# An antibody Fv against a TonB family protein

How can antibody loops hold a patch of β-strands that mixes exposed backbone, small polar side chains and a charged arginine? That is the problem posed by this site on an energy transducer TonB family protein from Enterobacterales. All structures and outcomes here come from computation, so each statement about binding is a prediction and none is a measurement.

Target: MADWNSQLLAHLSRYKRYPAQAVRQRLQGVAQIRVTLDRTGNVLAVSLASSSGVMPLDKESVTLPQRAQPLPAPPAEVIGDNAQLTITIPISFDLREARR

Starting Fv: VH: QVQLVQSGAEVKKPGESVKVSCKASGYTFTDYYMHWVRQAPGQGLEWMGWIDPSNGDTQYNEKFKGRVTITADKSTSTAYMELSSLRSEDTAVYYCAREDKVELYWGQGTTVTVSS VL: DIQMTQSPSSLSASVGDRVTITCKASQNINSLLAWYQQKPGKAPKLLISSATTLQSGVPSRFSGSGSGTDFTLTISSLQPEDFATYFCQQMFITPWTFGQGTKVEIK

This is the structural model for those sequences.
Amino acid sequence: MADWNSQLLAHLSRYKRYPAQAVRQRLQGVAQIRVTLDRTGNVLAVSLASSSGVMPLDKESVTLPQRAQPLPAPPAEVIGDNAQLTITIPISFDLREARR
Amino acid sequence: QVQLVQSGAEVKKPGESVKVSCKASGYTFTDYYMHWVRQAPGQGLEWMGWIDPSNGDTQYNEKFKGRVTITADKSTSTAYMELSSLRSEDTAVYYCAREDKVELYWGQGTTVTVSS
Amino acid sequence: DIQMTQSPSSLSASVGDRVTITCKASQNINSLLAWYQQKPGKAPKLLISSATTLQSGVPSRFSGSGSGTDFTLTISSLQPEDFATYFCQQMFITPWTFGQGTKVEIK
């Protein structure tokens, strides 16, 4: 389970939507979000930790985890004895990804 | 302009509790998480937990096993950290730190000494 | 918990030297690593966030690099005011954890 971070990012990428407003205005960026989840991958809370500088991208970033739940469950070596954990996740928007 | 001003030094005996205050000014108190971090003499830094002042939600480092309580008073823009059942290894400088964009900005620290 | 291991624990260097401090995370933390400077009796001061982002007001002789598990803080030309202890911190997964620190002494 050394790659839980990679599984999580790949999972979120499948559900990510590039906002049409941002595509029309050719806006890109990276938002940092803070997600709290339980042992089974249920999303308990999401907040914006760092703005992309682009409001539509920030809004999609904070709504994405709930739409994508359950997230890949954190492995035992990551969550340990904790009932929940909070992770900081980059959500990237690159116009090359909006194609195809 | 942003300031975090903490309460003064404390001397405690084992088994007692301590409550450290952190008064914030120069920004909107409820818009940013407040963290508490401690540093034992000659040691590294240790994260104790955080609070979202807008709603009171907290998360704690399980190392402290329910001994830590973090609260916030919106009306005074002040965060508090209470540590109970003090032990000599709790002797440390305790810092509050405001988080902005995954970046911590620290108060001056409060020395708590636990000795018999 | 994610363990953060700094190297070296201490070093002595002369003014003008290039100083390199490393920080190794026990798991991938993406680039969610901060570097702090702490002088005796003072609170830590943020130097670098997100592995590479230099904070406003921090001299350009400080730089950060790395991602994943291996990170480096570099002081390109050490100055007398750089005598301090330096800490790394991960902000990827709670509990947030810090490296044990690197004490930089000026010869």
């Amino acid at each position: 389970m050394a790659d839980w971070n990679s599984q999580l990012l790949a999972h979120l990428s499948r559900y990510k939507r590039y906002p049409a407003q941002a595509v029309r205005q050719r806006l890109q960026g990276v938002a940092q979000i803070r997600v709290t989840l339980d042992r089974t991958g249920n999303v308990l809370a999401v907040s914006l930790a760092s703005s992309s500088g682009v409001m539509p991208l920030d809004k999609e970033s904070v709504t994405l985890p709930q739409r994508a739940q359950p997230l890949p469950a954190p492995p035992a070596e990551v969550i340990g004895d904790n009932a929940q954990l909070t992770i900081t996740i980059p959500i990237s928007f690159d116009l090359r990804e909006a194609r195809r | 302009q942003v300031q975090l001003v903490q309460s003064g030094a404390e001397v405690k005996k084992p088994g007692e509790s301590v409550k450290v205050s952190c008064k914030a000014s120069g920004y909107t108190f409820t818009d940013y998480y407040m963290h508490w971090v401690r540093q034992a003499p000659g040691q590294g830094l240790e994260w104790m937990g955080w609070i979202d002042p807008s709603n009171g939600d907290t998360q704690y480092n399980e190392k402290f096993k329910g001994r830590v309580t973090i609260t916030a008073d919106k009306s005074t823009s002040t965060a508090y950290m209470e540590l109970s059942s003090l032990r000599s290894e709790d002797t440390a400088v305790y810092y509050c730190a405001r988080e902005d964009k995954v970046e911590l900005y620290w108060g001056q620290g409060t020395t708590v000494t636990v000795s018999s | 918990d994610i363990q953060m291991t700094q190297s070296p624990s201490s070093l002595s260097a002369s003014v003008g030297d290039r100083v390199t401090i490393t920080c190794k995370a026990s798991q991938n933390i993406n680039s969610l690593l901060a570097w702090y400077q702490q002088k005796p009796g003072k609170a830590p001061k943020l130097l670098i966030s997100s592995a590479t982002t230099l904070q406003s007001g921090v001299p350009s002789r400080f730089s950060g690099s790395g991602s994943g598990t291996d990170f480096t803080l570099t002081i390109s030309s050490l100055q007398p005011e750089d005598f301090a202890t330096y800490f790394c911190q991960q902000m990827f997964i709670t509990p947030w954890t810090f490296g044990q620190g690197t004490k930089v002494e000026i010869k």

Numbering runs sequentially along each chain, and antibody residues carry VH or VL. Initially, CDR-L3 runs along target T86 to T88, while VH E99 forms a salt bridge with target R34. Each step is compared with the baseline, the best design so far.

## The target's T86–T88 strand and its surroundings

What does VL T94N do in CDR-L3? The threonine packs on target T86 and hydrogen-bonds to its backbone through both main chain and side chain. The modelled interaction gets weaker. The variant has no reliable pose, but asparagine probably cannot place its polar group where the shorter threonine holds its hydroxyl.

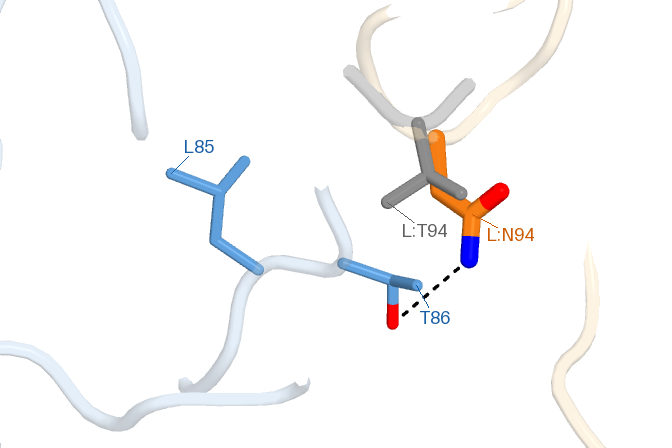
VL T94N beside target L85 and T86, with the old side chain in gray, the new one in orange and target residues in blue. In every panel, a dashed line is a polar contact in that particular model; the text counts only contacts that most of the models share.

How does VL F92R fare in the same loop? The phenylalanine rests on target N5 and shares a backbone hydrogen bond with target T88. Predicted affinity is far lower, and the pose becomes uncertain. A flexible, charged side chain may be a poor substitute for a ring that supports the backbone pairing.

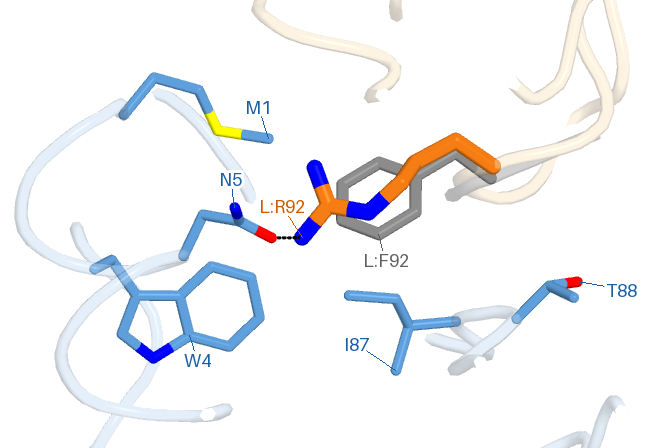
VL F92R with target M1, W4, N5, I87 and T88.

What follows from combining VH Y33L/VL N30Y? In CDR-H1, VH Y33 only grazes target R34 and S47; in CDR-L1, VL N30 hydrogen-bonds to target N5. The pair is predicted to destabilize the complex greatly, and no dependable pose emerges. Tyrosine could crowd the helix carrying target N5, although this step alone cannot separate the edits.

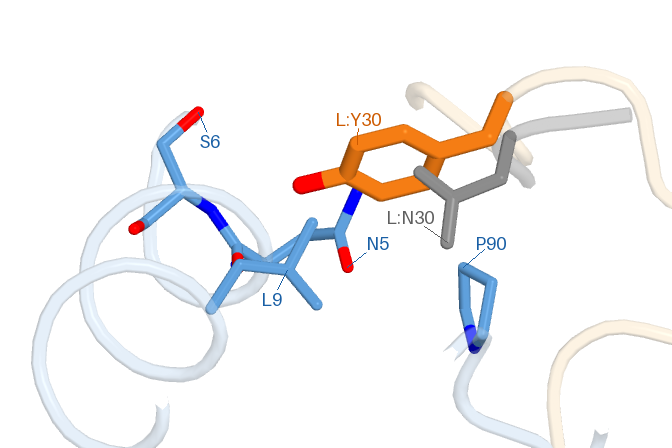
VL N30Y, overlaid on the baseline pose, near target N5, S6, L9 and P90.

What happens with VH Q59S in CDR-H2? The glutamine hydrogen-bonds to target T86. Predicted affinity falls. The new contacts are uncertain, but serine is probably too short to reach the same partner.

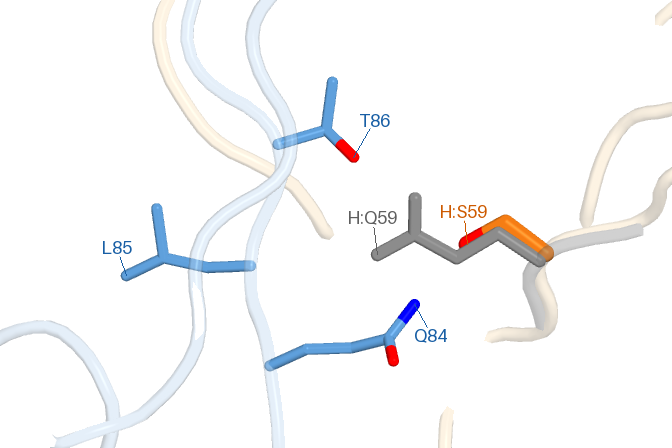
VH Q59S near target Q84, L85 and T86.

And VL L32A, where a CDR-L1 leucine lies against target T88? The modelled interaction weakens, with no trustworthy pose to inspect. Alanine likely leaves empty space where leucine covered the threonine.

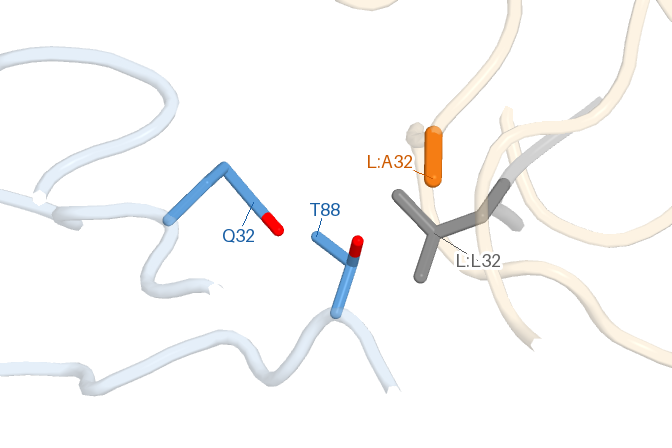
VL L32A with target Q32 and T88.

What is the effect of VL F92L/T94I? The original residues pair with the backbone at target T88 and T86, respectively, and VL F92 also touches target N5. Predicted affinity drops sharply, and the model cannot place the Fv with confidence. Losing the ring, the hydroxyl or both could loosen the strand pairing.

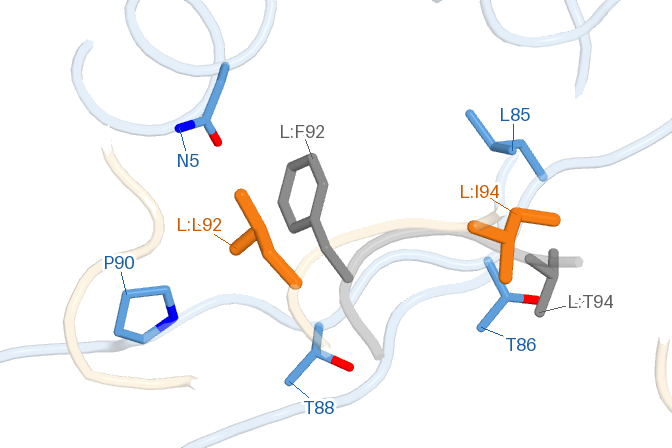
VL F92L/T94I with target N5, L85, T86, T88 and P90.

## Around target R34 and the neighbouring loops

What does VH Y33L do alone, replacing the tyrosine that brushes target R34 and S47? It is predicted to stabilize the complex and joins the baseline. Leucine only skims target R34, and VH V102 stops packing on target A49, so the contacts do not explain the gain. The result does implicate VL N30Y in the earlier paired loss.

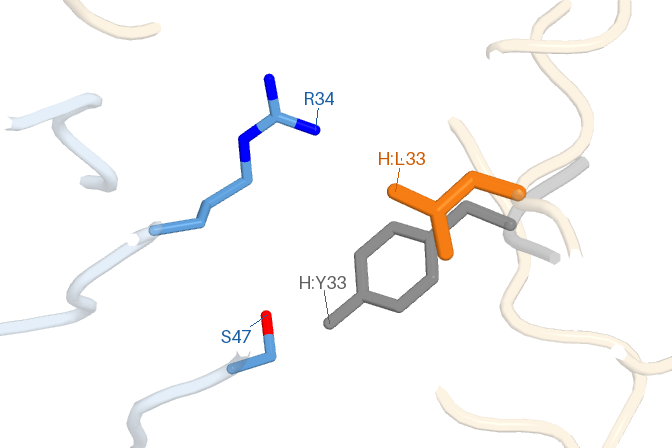
VH Y33L beside target R34 and S47.

How does VH K101R/VL I93M compare? In this baseline, the CDR-H3 lysine has only glancing contact with target A49 and S50, while the CDR-L3 isoleucine packs on target L85 and I87. Predicted affinity is essentially unchanged, so neither edit is kept. Arginine now packs on target S50 and methionine adds target V78, but VH E62 leaves target N82. These changes may offset one another.

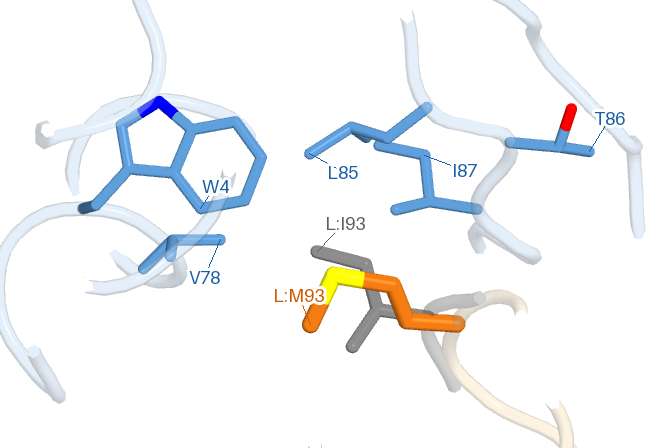
VL I93M among target W4, V78, L85, T86 and I87.

What comes of VH V102F in CDR-H3, where valine hardly reaches target R34, A49 and T88? The modelled interaction stays about as strong, and the baseline stands. The ring packs on those residues and on target Q32, but VL N30 loses its hydrogen bond to target N5, perhaps cancelling the benefit.

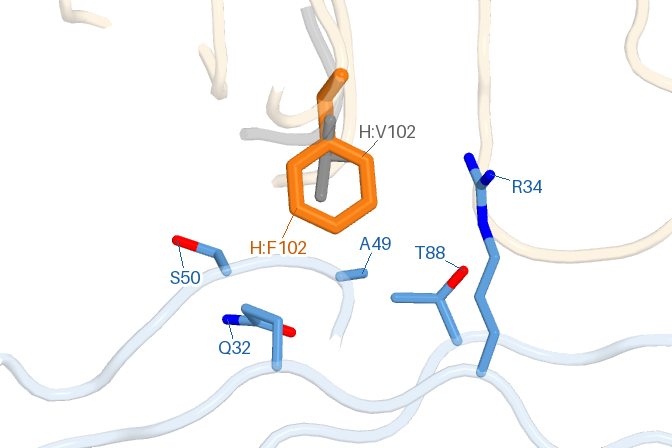
VH V102F with target Q32, R34, A49, S50 and T88.

What about VH L33M/V102F together? Both old residues touch target R34 lightly, and the valine also skims target A49 and T88. The modelled interaction gets stronger, and both edits enter the baseline. Phenylalanine packs as in the previous step, the VL N30 bond is again lost, and VL W96 gains packing on target T86. Since VH V102F alone is neutral, methionine makes the difference in this setting. It has no lasting target contact, so it may act by adjusting how neighbouring loops sit.

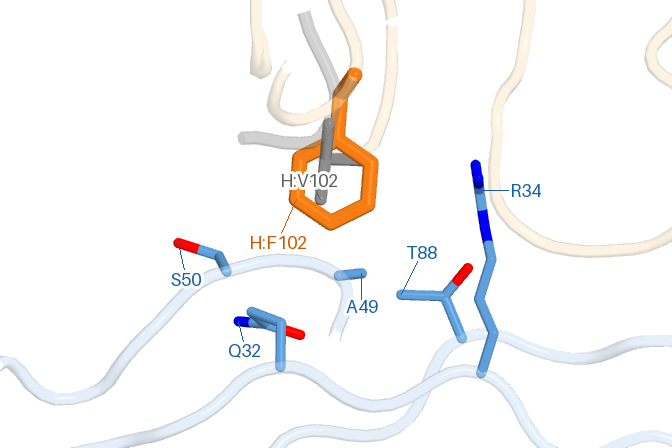
VH V102F, made alongside VH L33M, with target Q32, R34, A49, S50 and T88.

## Where VH and VL meet on the target's strands

How does the complex respond to VH F102V/VL F92E? The VH ring covers target Q32, R34, A49 and T88; the VL ring now packs on target N5 and I87, with its backbone bonded to target T88. Predicted affinity is much lower, and no pose is convincing. Burying glutamate beside target I87 would probably be costly, though the missing VH ring may contribute too.

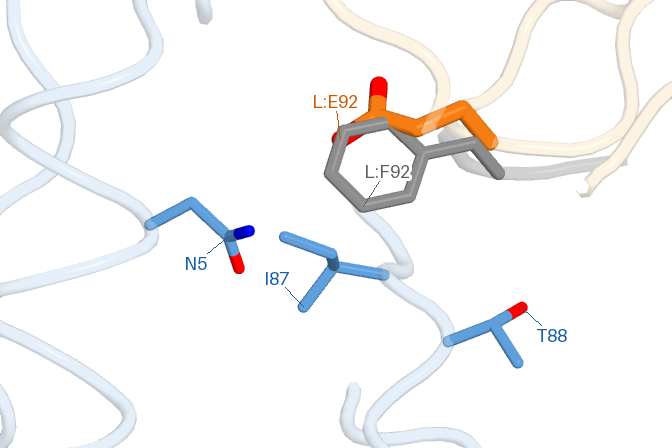
VL F92E, overlaid on the baseline pose, near target N5, I87 and T88.

What does VL L32V change at the leucine resting on target T88? The edit is predicted to destabilize the complex. Valine still packs on that threonine, so no lost partner accounts for the result. Taken with the alanine variant, it suggests that leucine's reach fills this space better.

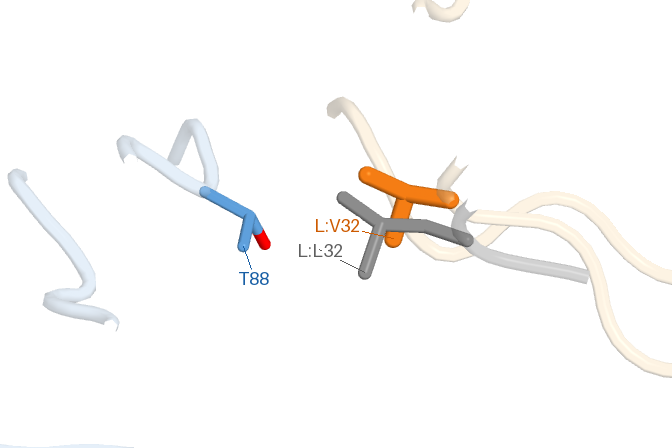
VL L32V beside target T88.

Where does VH W50G/VL I93L lead? The CDR-H2 tryptophan lies against target R34 and T86, and the isoleucine against target L85 and I87. The modelled interaction becomes far weaker. Glycine makes no sustained contact, whereas leucine keeps the isoleucine's partners and adds target V78. Removing the broad tryptophan ring is the likelier cause, though neither edit is tested alone.

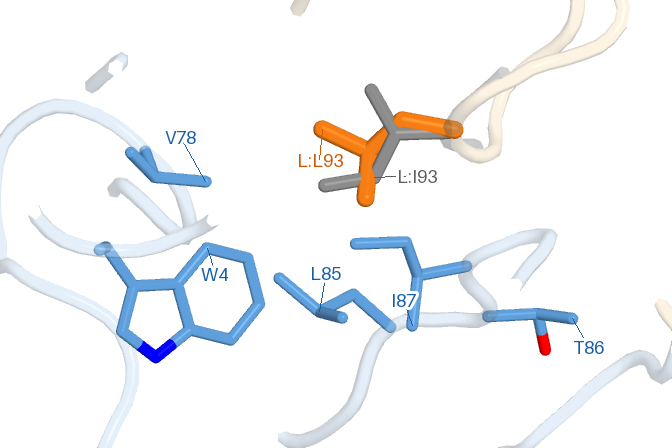
VL I93L among target W4, V78, L85, T86 and I87.

What results from VH K101N/VL M91L? The lysine now just brushes target A49, and the CDR-L3 methionine hydrogen-bonds through its backbone to target T88. Predicted affinity is much higher, and this becomes the baseline. Asparagine hydrogen-bonds to target S50, the leucine's backbone bonds to target R34 as well as T88, and VH F102 gains packing on target S50. A compact polar group may suit the serine, and leucine may position the loop better, but their shares cannot be separated.

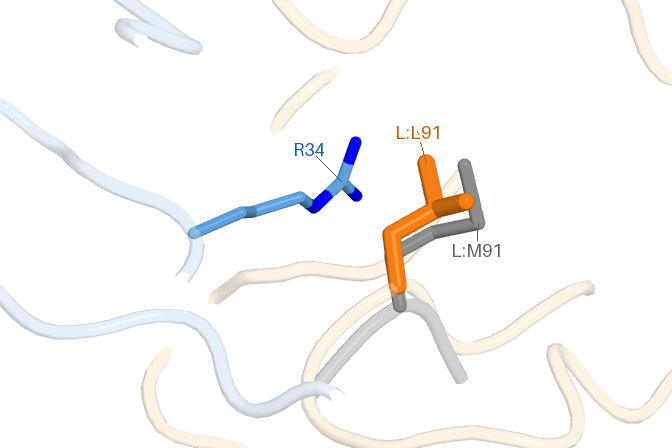
VL M91L beside target R34.

What does VL L91I/T94V do? The leucine's backbone bonds to target R34 and T88, while the threonine packs and hydrogen-bonds at target T86. The edits are predicted to destabilize the complex severely, leaving the pose unresolved. Valine has threonine's shape without its hydroxyl, and isoleucine branches closer to the backbone than leucine. Either change could disturb the pairing.

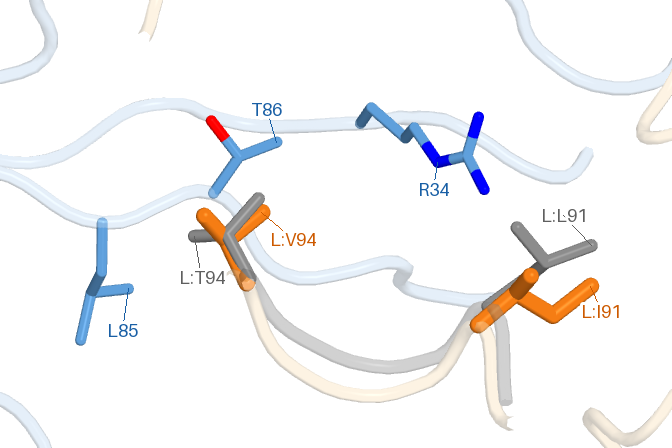
VL L91I/T94V, overlaid on the baseline pose, with target R34, L85 and T86.

## What the target asks of a binder

The best design carries VH Y33M/K101N/V102F and VL M91L. Its interface is modelled with confidence, and its predicted affinity is far above that of the start.

Final Fv: VH: QVQLVQSGAEVKKPGESVKVSCKASGYTFTDYMMHWVRQAPGQGLEWMGWIDPSNGDTQYNEKFKGRVTITADKSTSTAYMELSSLRSEDTAVYYCAREDNFELYWGQGTTVTVSS VL: DIQMTQSPSSLSASVGDRVTITCKASQNINSLLAWYQQKPGKAPKLLISSATTLQSGVPSRFSGSGSGTDFTLTISSLQPEDFATYFCQQLFITPWTFGQGTKVEIK

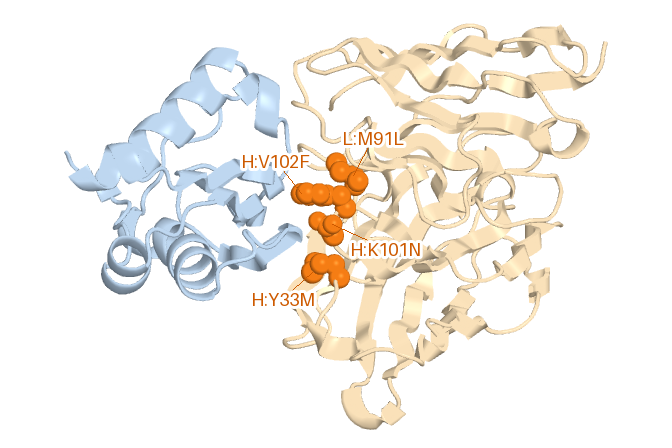
The whole final complex, with the target in pale blue, the Fv in pale orange and side chains that differ from the start as orange spheres.

The predictions favor a CDR-L3 that pairs with the target's T86–T88 backbone, with an aromatic ring at VL 92 and threonine's hydroxyl at VL 94. VL 93 holds a hydrophobic side chain against target L85 and I87. Leucine suits VL 32 beside target T88, and glutamine at VH 59 has the reach for target T86.

Around target R34, the favored arrangement keeps the tryptophans VH W50 and VL W96 and the salt bridge from VH E99, although the last two are never edited. VH M33 with VH F102 is preferred, as is VH N101, bonded to target S50, with VL L91. The evidence supports these as pairs.

The predictions argue against charge at VL 92, replacing VL T94, shortening VL L32 or VH Q59, and probably against tyrosine at VL 30 or glycine at VH 50. Extra packing alone does not reliably raise predicted affinity, so any new contact should be weighed against what shifts elsewhere.